Engineer: The target is molybdenum cofactor biosynthesis protein MoaE from a Thermoplasmata archaeon.

Target sequence: MSPVQALKELGAPGLGGIVLFVGRVRPDRTRLGRVRALTYESHRALALEEFRALEAEARERYEVGRIVIWHRIGTVPVAEPSVVIGAASAHRRAAFDATSMLIERLKSDVPLWKSERVRPGRPLRRRPSRGPARSAG

Starting nanobody: QVQLAESGGGLVQPGGSLRLSCSASGGKKRIGYSGWYRQAPGKQRELVASIGSRSPGLTNYADSVKGRFTISRDNVEKRVYLEMNNLKPEDTAVYYCNAVRGGQQYWGQGTQVTVSS

Predicted starting complex, target first:
Amino acid sequence: MSPVQALKELGAPGLGGIVLFVGRVRPDRTRLGRVRALTYESHRALALEEFRALEAEARERYEVGRIVIWHRIGTVPVAEPSVVIGAASAHRRAAFDATSMLIERLKSDVPLWKSERVRPGRPLRRRPSRGPARSAG
Amino acid sequence: QVQLAESGGGLVQPGGSLRLSCSASGGKKRIGYSGWYRQAPGKQRELVASIGSRSPGLTNYADSVKGRFTISRDNVEKRVYLEMNNLKPEDTAVYYCNAVRGGQQYWGQGTQVTVSS
């Protein structure tokens, strides 16, 4: 998975606006330790059907020419990209709106889930200084 | 946090029908992607049916239940249903409701379905 390759696939004459979202695995602290990787699983065929449906909806709602929706399956180490979403359009507003919709709908609609791979912490620790270890994205 | 609770299991004769219900509390306004799994003693948990988050949601069924089971969803009441018709002894299992939200799976505690003479 390469954000650079996604930019190449989104490029075309007349598509002057490109928006790309790259989601990377963060080393969040949890009660069980610091995250070192995330393992993603899905119902592959159903996930691909949902991707196609989301792309079609984005094209219906927005004037976009090209769309990318890429997500890794399996174990993704900290700092590596797990998801790349992007859209290209003649003008920037459509690209922003489509990309934003796709990001939010991927989180809510697609049968894709993750589990944390953590490095064990000390048994007795003060509360972590960071906010919540889990996030929707 | 999403909490799921199943109901509607029971004992039924072969050829009978049951309707399972799964209620969701907490979390977002709608359930989203959801499914029913089952696990018979000594076997692995298997997917029975799933429904996507769109309206109408994309459905998928295990081959062993196609034409007999129907999954549906009520986003207003935050419920997922499994209508089970023409039940067979091999459908005997604990049935679990499943939902996926924000990249995490949520499970109910299960409801027993027993198909026996």

Analyst: Every structure and binding outcome here comes from computation, and none has been measured.

Engineer: The first trial is R30K, in the binder's CDR1, numbering sequentially along each chain. What does Arg30 touch, and what happens?

Analyst: It forms a salt bridge with the target's Asp109 and lies near the positive Arg105. Predicted binding is unchanged, so the starting design remains the incumbent. Lys30 holds no steady contact, while the binder's Gly102 gains a backbone hydrogen bond to the target's Lys107. Losing an attraction and a repulsion together may roughly cancel out.

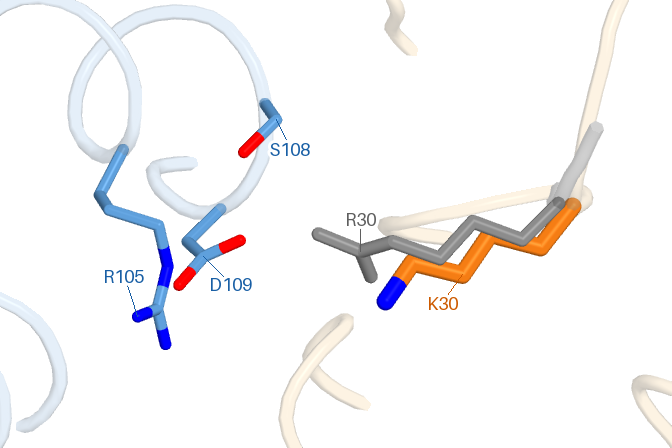
R30K near the target's Arg105, Ser108 and Asp109, with the old side chain gray, the new one orange and target residues blue. Dashes in these pictures mark polar contacts in a single prediction; the text goes by what most predictions agree on, which may be fewer bonds.

Engineer: Next is S53R in CDR2, where Ser53 hydrogen-bonds to the target's Asp109.

Analyst: The edit is predicted to be neutral, and the incumbent stays. Arg53 forms salt bridges with the target's Glu50 and Asp109 but approaches Arg105. The binder also shifts, losing contacts that include its Tyr37 hydrogen bond to the target's His43. The gains and losses seem to balance.

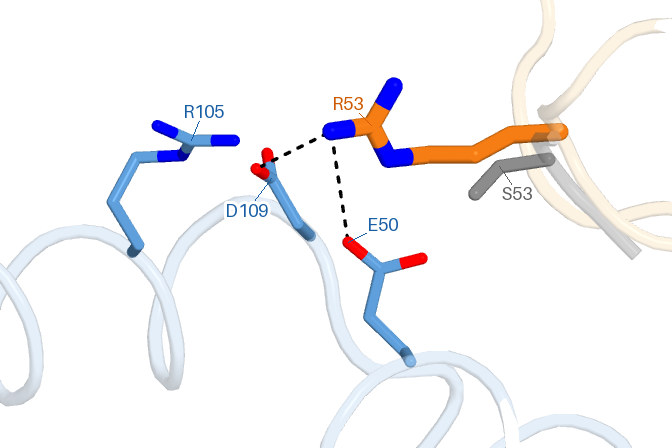
S53R with the target's Glu50, Arg105 and Asp109, the old binder laid onto the new pose.

Engineer: What about G103M in CDR3?

Analyst: Gly103 makes a backbone-to-backbone hydrogen bond with the target's Lys114. Methionine is predicted to strengthen binding, and this design becomes the incumbent. Met103 keeps that bond and rests against the target's Leu106, Leu112 and Lys114. Its flexible, nonpolar side chain probably covers surface that glycine leaves bare.

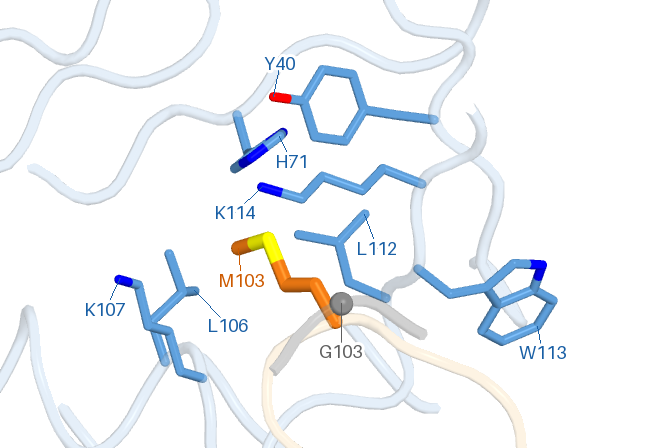
G103M with the target's Leu106, Leu112 and Lys114.

Engineer: Now G102W + M103K. The binder's Gly102 only grazes the target's Lys107, and Met103 has the contacts you just described.

Analyst: That ranks far lower and is dropped. No reliable pose emerges, so there are no contacts to interpret. Tryptophan could be too bulky, or lysine unwelcome near the target's own lysines, but the pair doesn't separate these possibilities.

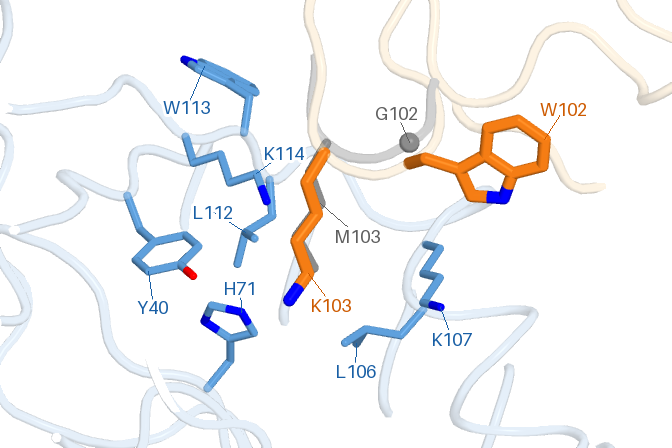
G102W + M103K with the target's Leu106, Lys107, Leu112 and Lys114.

Engineer: How does Y33W in CDR1 fare?

Analyst: In the incumbent, Tyr33 leans on the target's Pro111. Predicted binding is greatly improved, and Trp33 is carried forward. It reaches the target's His43, Glu50, Val110 and Pro111, and its backbone hydrogen-bonds to that of Ser108. The binder's Met103 also gains a backbone bond to Lys107. The larger ring system seems to span the gap between the target's helix and loops, perhaps settling CDR3 too.

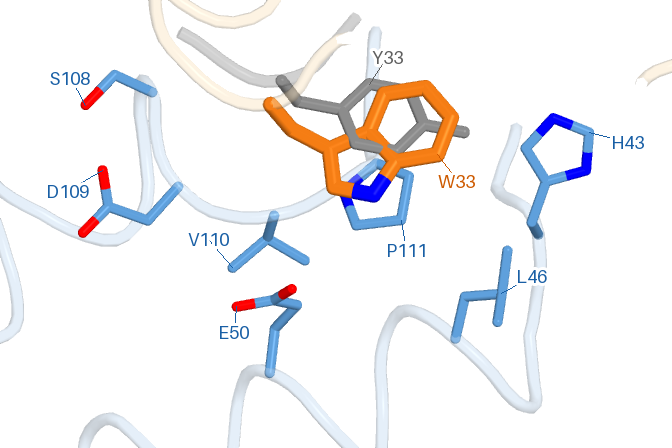
Y33W with the target's His43, Glu50, Ser108, Val110 and Pro111.

Engineer: Then W33F puts a smaller aromatic ring among those same target residues.

Analyst: Phenylalanine is predicted to weaken binding, so tryptophan stays. Phe33 contacts the target's His43, Leu46 and Pro111 but misses Glu50 and Val110. The backbone bonds to Ser108 and from the binder's Met103 to Lys107 disappear. Aromatic character alone apparently cannot replace tryptophan's reach.

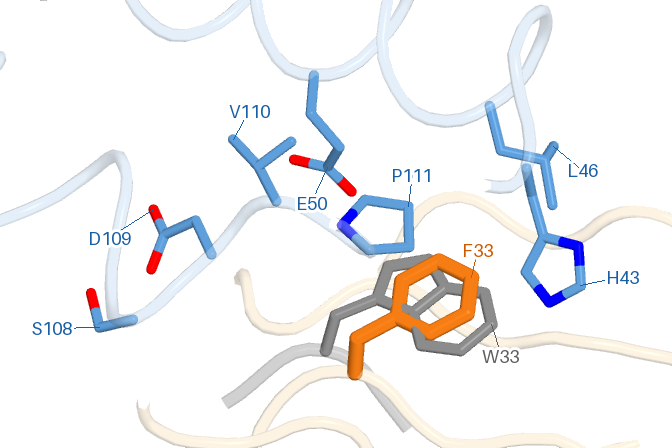
W33F with the target's His43, Leu46, Glu50, Val110 and Pro111.

Engineer: What do the residues replaced in G52Y + R54G do, and what follows?

Analyst: Both are in CDR2. Gly52 brushes the target's Glu50, while Arg54 lies against Ala53, forms a salt bridge with Glu57 and sits near Arg105. The pair is predicted to be strongly deleterious and is discarded. Tyr52 presses on Glu50 and Asp109, Gly54 loses the salt bridge, and the binder's Trp33 loses its hold on Ser108 and Val110. Crowding by tyrosine, removal of arginine or both could be responsible.

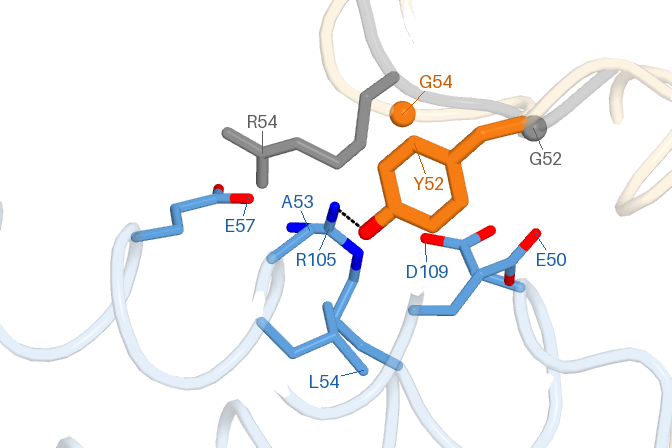
G52Y + R54G with the target's Glu50, Ala53, Glu57, Arg105 and Asp109.

Engineer: Consider W33I + Q104F. Trp33 reaches from the target's His43 to Pro111, and CDR3's Gln104 lightly touches the target's Trp113.

Analyst: Predicted binding is sharply reduced, and the incumbent stands. The variant has no dependable pose. Losing the broad ring at 33 is a plausible cause, given the phenylalanine result, though Phe104 may contribute.

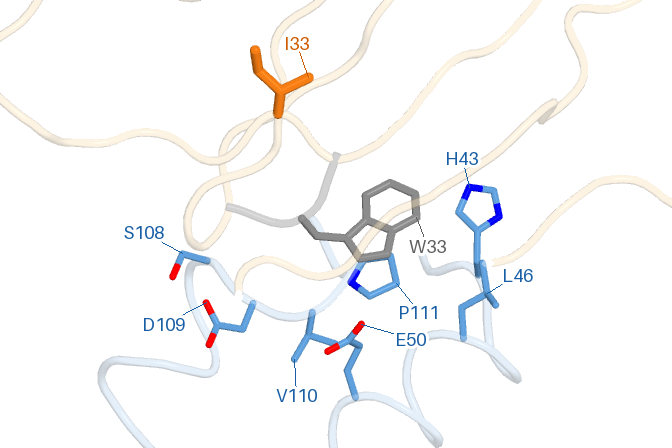
W33I with the target's His43, Glu50, Val110 and Pro111, the variant laid onto the earlier design's pose.

Engineer: And W33L + L58H? That replaces the same tryptophan along with CDR2's Leu58, which rests on the target's Glu49.

Analyst: This variant ranks far lower and is set aside. His58 still meets Glu49, but Leu33 contacts only Leu46 and Pro111. The binder's framework Tyr37 loses the target's His43, and Met103 loses its bond to Lys107. The contacts point toward the smaller residue at 33, although neither edit is isolated.

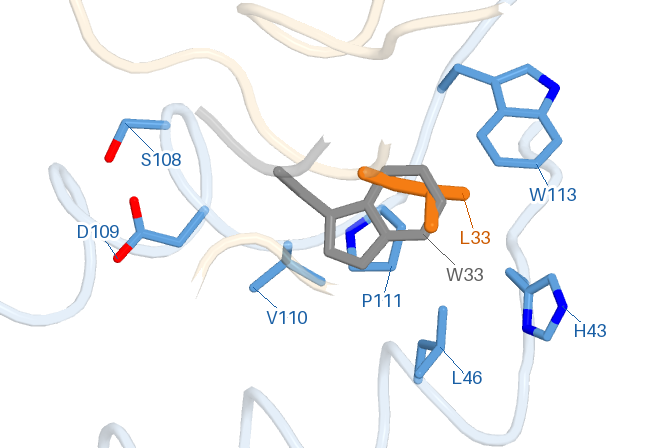
W33L with the target's His43, Leu46, Val110 and Pro111.

Engineer: Next, M103Q. The binder's Met103 lies on the target's Leu106, Leu112 and Lys114, with backbone bonds to Lys107 and Lys114.

Analyst: Glutamine is predicted to be harmless, with no clear gain, so methionine stays. Gln103 keeps the packing and backbone bond at Lys114 and adds a hydrogen bond to the target's His71. That polar contact may offset the lost leucine contacts and Lys107 bond.

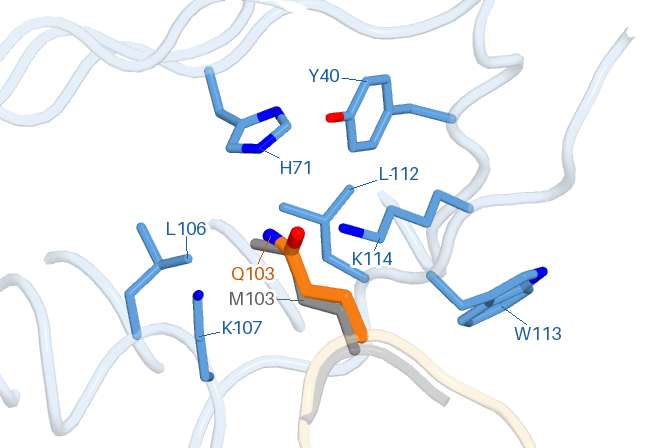
M103Q with the target's His71, Leu106, Leu112 and Lys114.

Engineer: What happens with G52E, where the binder's glycine just skims the target's Glu50?

Analyst: The edit is predicted to be very harmful and isn't kept. Glu52 presses its negative charge against Glu50, and the binder's Trp33 and Leu58 lose their contacts with the target's Glu50 and Glu49, respectively. Repulsion, added bulk or both could be disturbing the fit along this helix.

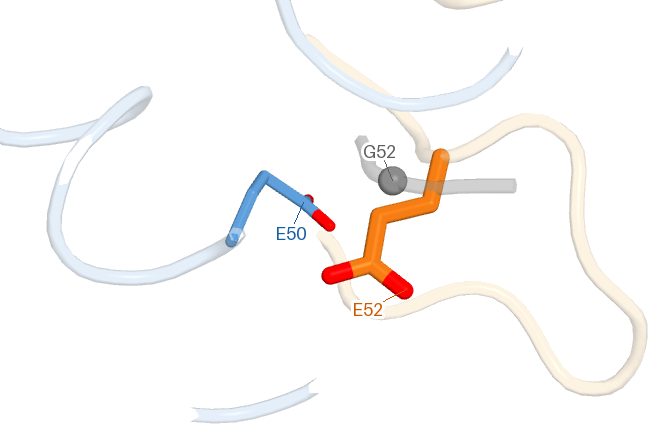
G52E with the target's Glu50.

Engineer: G32S changes a CDR1 glycine that has only marginal contact with the target's Ser108.

Analyst: It is predicted to weaken binding greatly, so Gly32 remains. Ser32 makes the same faint contact, which explains little. However, the neighboring Trp33 loses the target's Val110, and Met103 loses its bond to Lys107. Glycine may allow a backbone shape that positions the tryptophan.

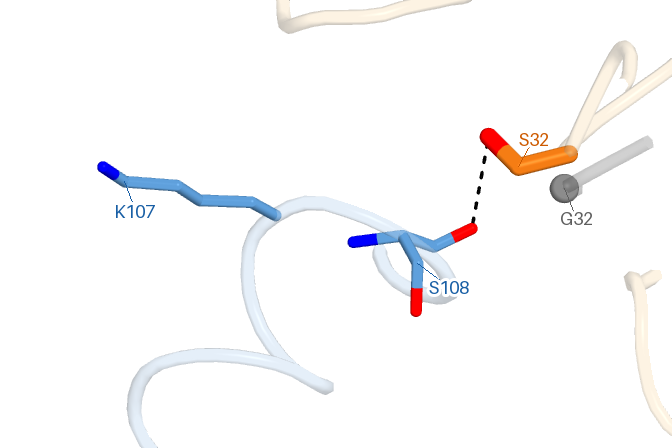
G32S with the target's Lys107 and Ser108.

Engineer: How about V100I + G102L in CDR3?

Analyst: Val100 sits loosely by the target's Lys107, Ser108, Val110, Leu112 and Trp113, and Gly102 shares a backbone hydrogen bond with Lys107. Together the edits are predicted to be beneficial, giving a new incumbent. Ile100 rests against Ser108. Leu102 keeps the backbone bond, lies along Lys107 and adds a hydrogen bond through its backbone to Ser108. The extra nonpolar bulk probably makes a snugger fit at this helix end, but neither edit can take the credit alone.

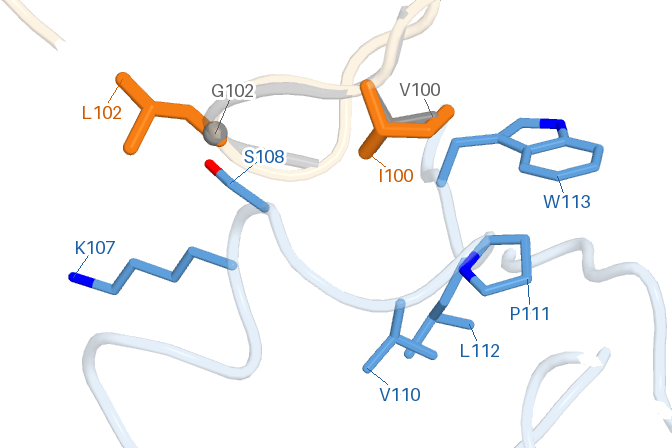
V100I + G102L with the target's Lys107, Ser108, Val110 and Trp113.

Engineer: G52R places a positive residue where the binder's Gly52 grazes the target's Glu50. What is the result?

Analyst: Predicted binding is greatly reduced, and the incumbent holds. Arg52 does form a salt bridge with Glu50, but the pose moves, and the binder's Trp33 loses the target's His43 and its backbone bond to Ser108. Both charges fare badly here, as does tyrosine in a paired edit, so lack of room is the likeliest shared cause.

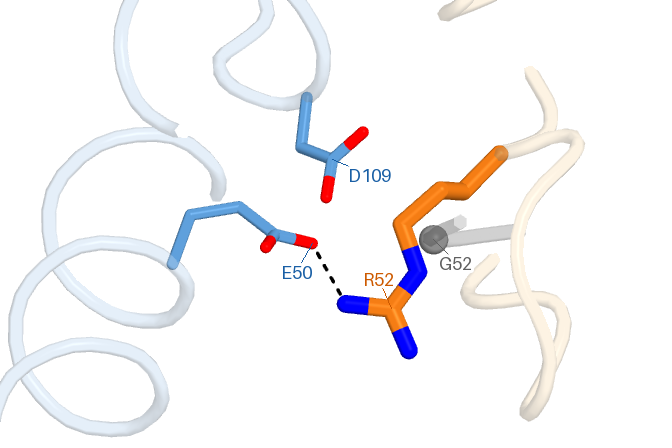
G52R with the target's Glu50 and Asp109.

Engineer: What about Q104T, given the binder's Gln104 makes only slight contact with the target's Trp113?

Analyst: It ranks about level with the incumbent, which is retained. Thr104 has no lasting target contact, and the binder's Ile100 no longer rests on Ser108. The side chain at 104 appears to contribute little.

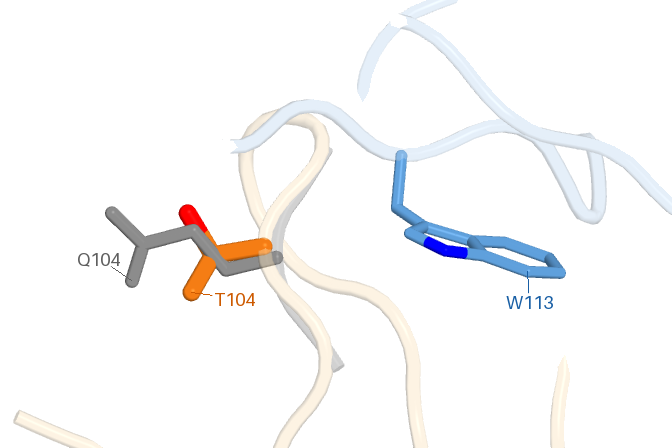
Q104T with the target's Trp113.

Engineer: Now R54H. The binder's Arg54 lies on the target's Ala53 and Glu57, forming a salt bridge with the latter, close to Arg105.

Analyst: Histidine is predicted to be neutral, so Arg54 stays. His54 hydrogen-bonds to both Glu57 and Arg105. A mostly uncharged ring that can donate and accept hydrogen bonds may suit this mixed-charge patch as well as arginine does.

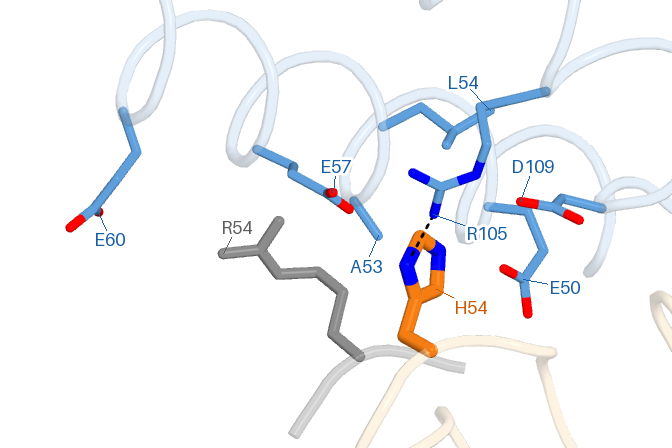
R54H with the target's Ala53, Glu57 and Arg105.

Engineer: Which design is best overall?

Analyst: The one carrying Y33W + V100I + G102L + M103 in place of the original Gly103. It ranks far higher than the start, and its interface is confidently predicted.

Final sequence: QVQLAESGGGLVQPGGSLRLSCSASGGKKRIGWSGWYRQAPGKQRELVASIGSRSPGLTNYADSVKGRFTISRDNVEKRVYLEMNNLKPEDTAVYYCNAIRLMQQYWGQGTQVTVSS

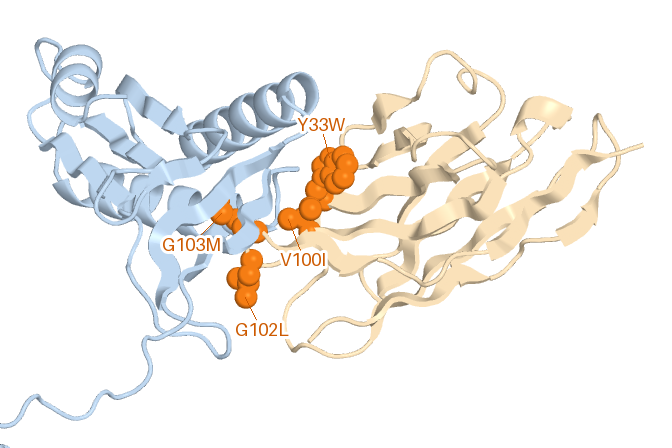
The whole final complex, with the target pale blue, the binder pale orange and side chains that differ from the start as orange spheres.

Engineer: So what does this target want from a binder?

Analyst: The predictions favor tryptophan at binder position 33, spanning the target's His43, Glu50, Val110 and Pro111, with glycines kept at 32 and 52. In CDR3 they favor backbone hydrogen bonds to the target's Lys107 and Lys114, supported by Ile100 and Leu102 as a pair and by a long, uncharged side chain at 103, either methionine or glutamine. The binder's Tyr37 and Leu47 against His43, Ser53 against Asp109 and Leu58 against Glu49 round out the interface.

There is more latitude at binder positions 30, 53, 54 and 104, where the single polar or charged replacements tried leave predicted binding unchanged. The predictions argue against shrinking Trp33, adding even a small side chain at 32, or crowding 52, even when that creates a salt bridge.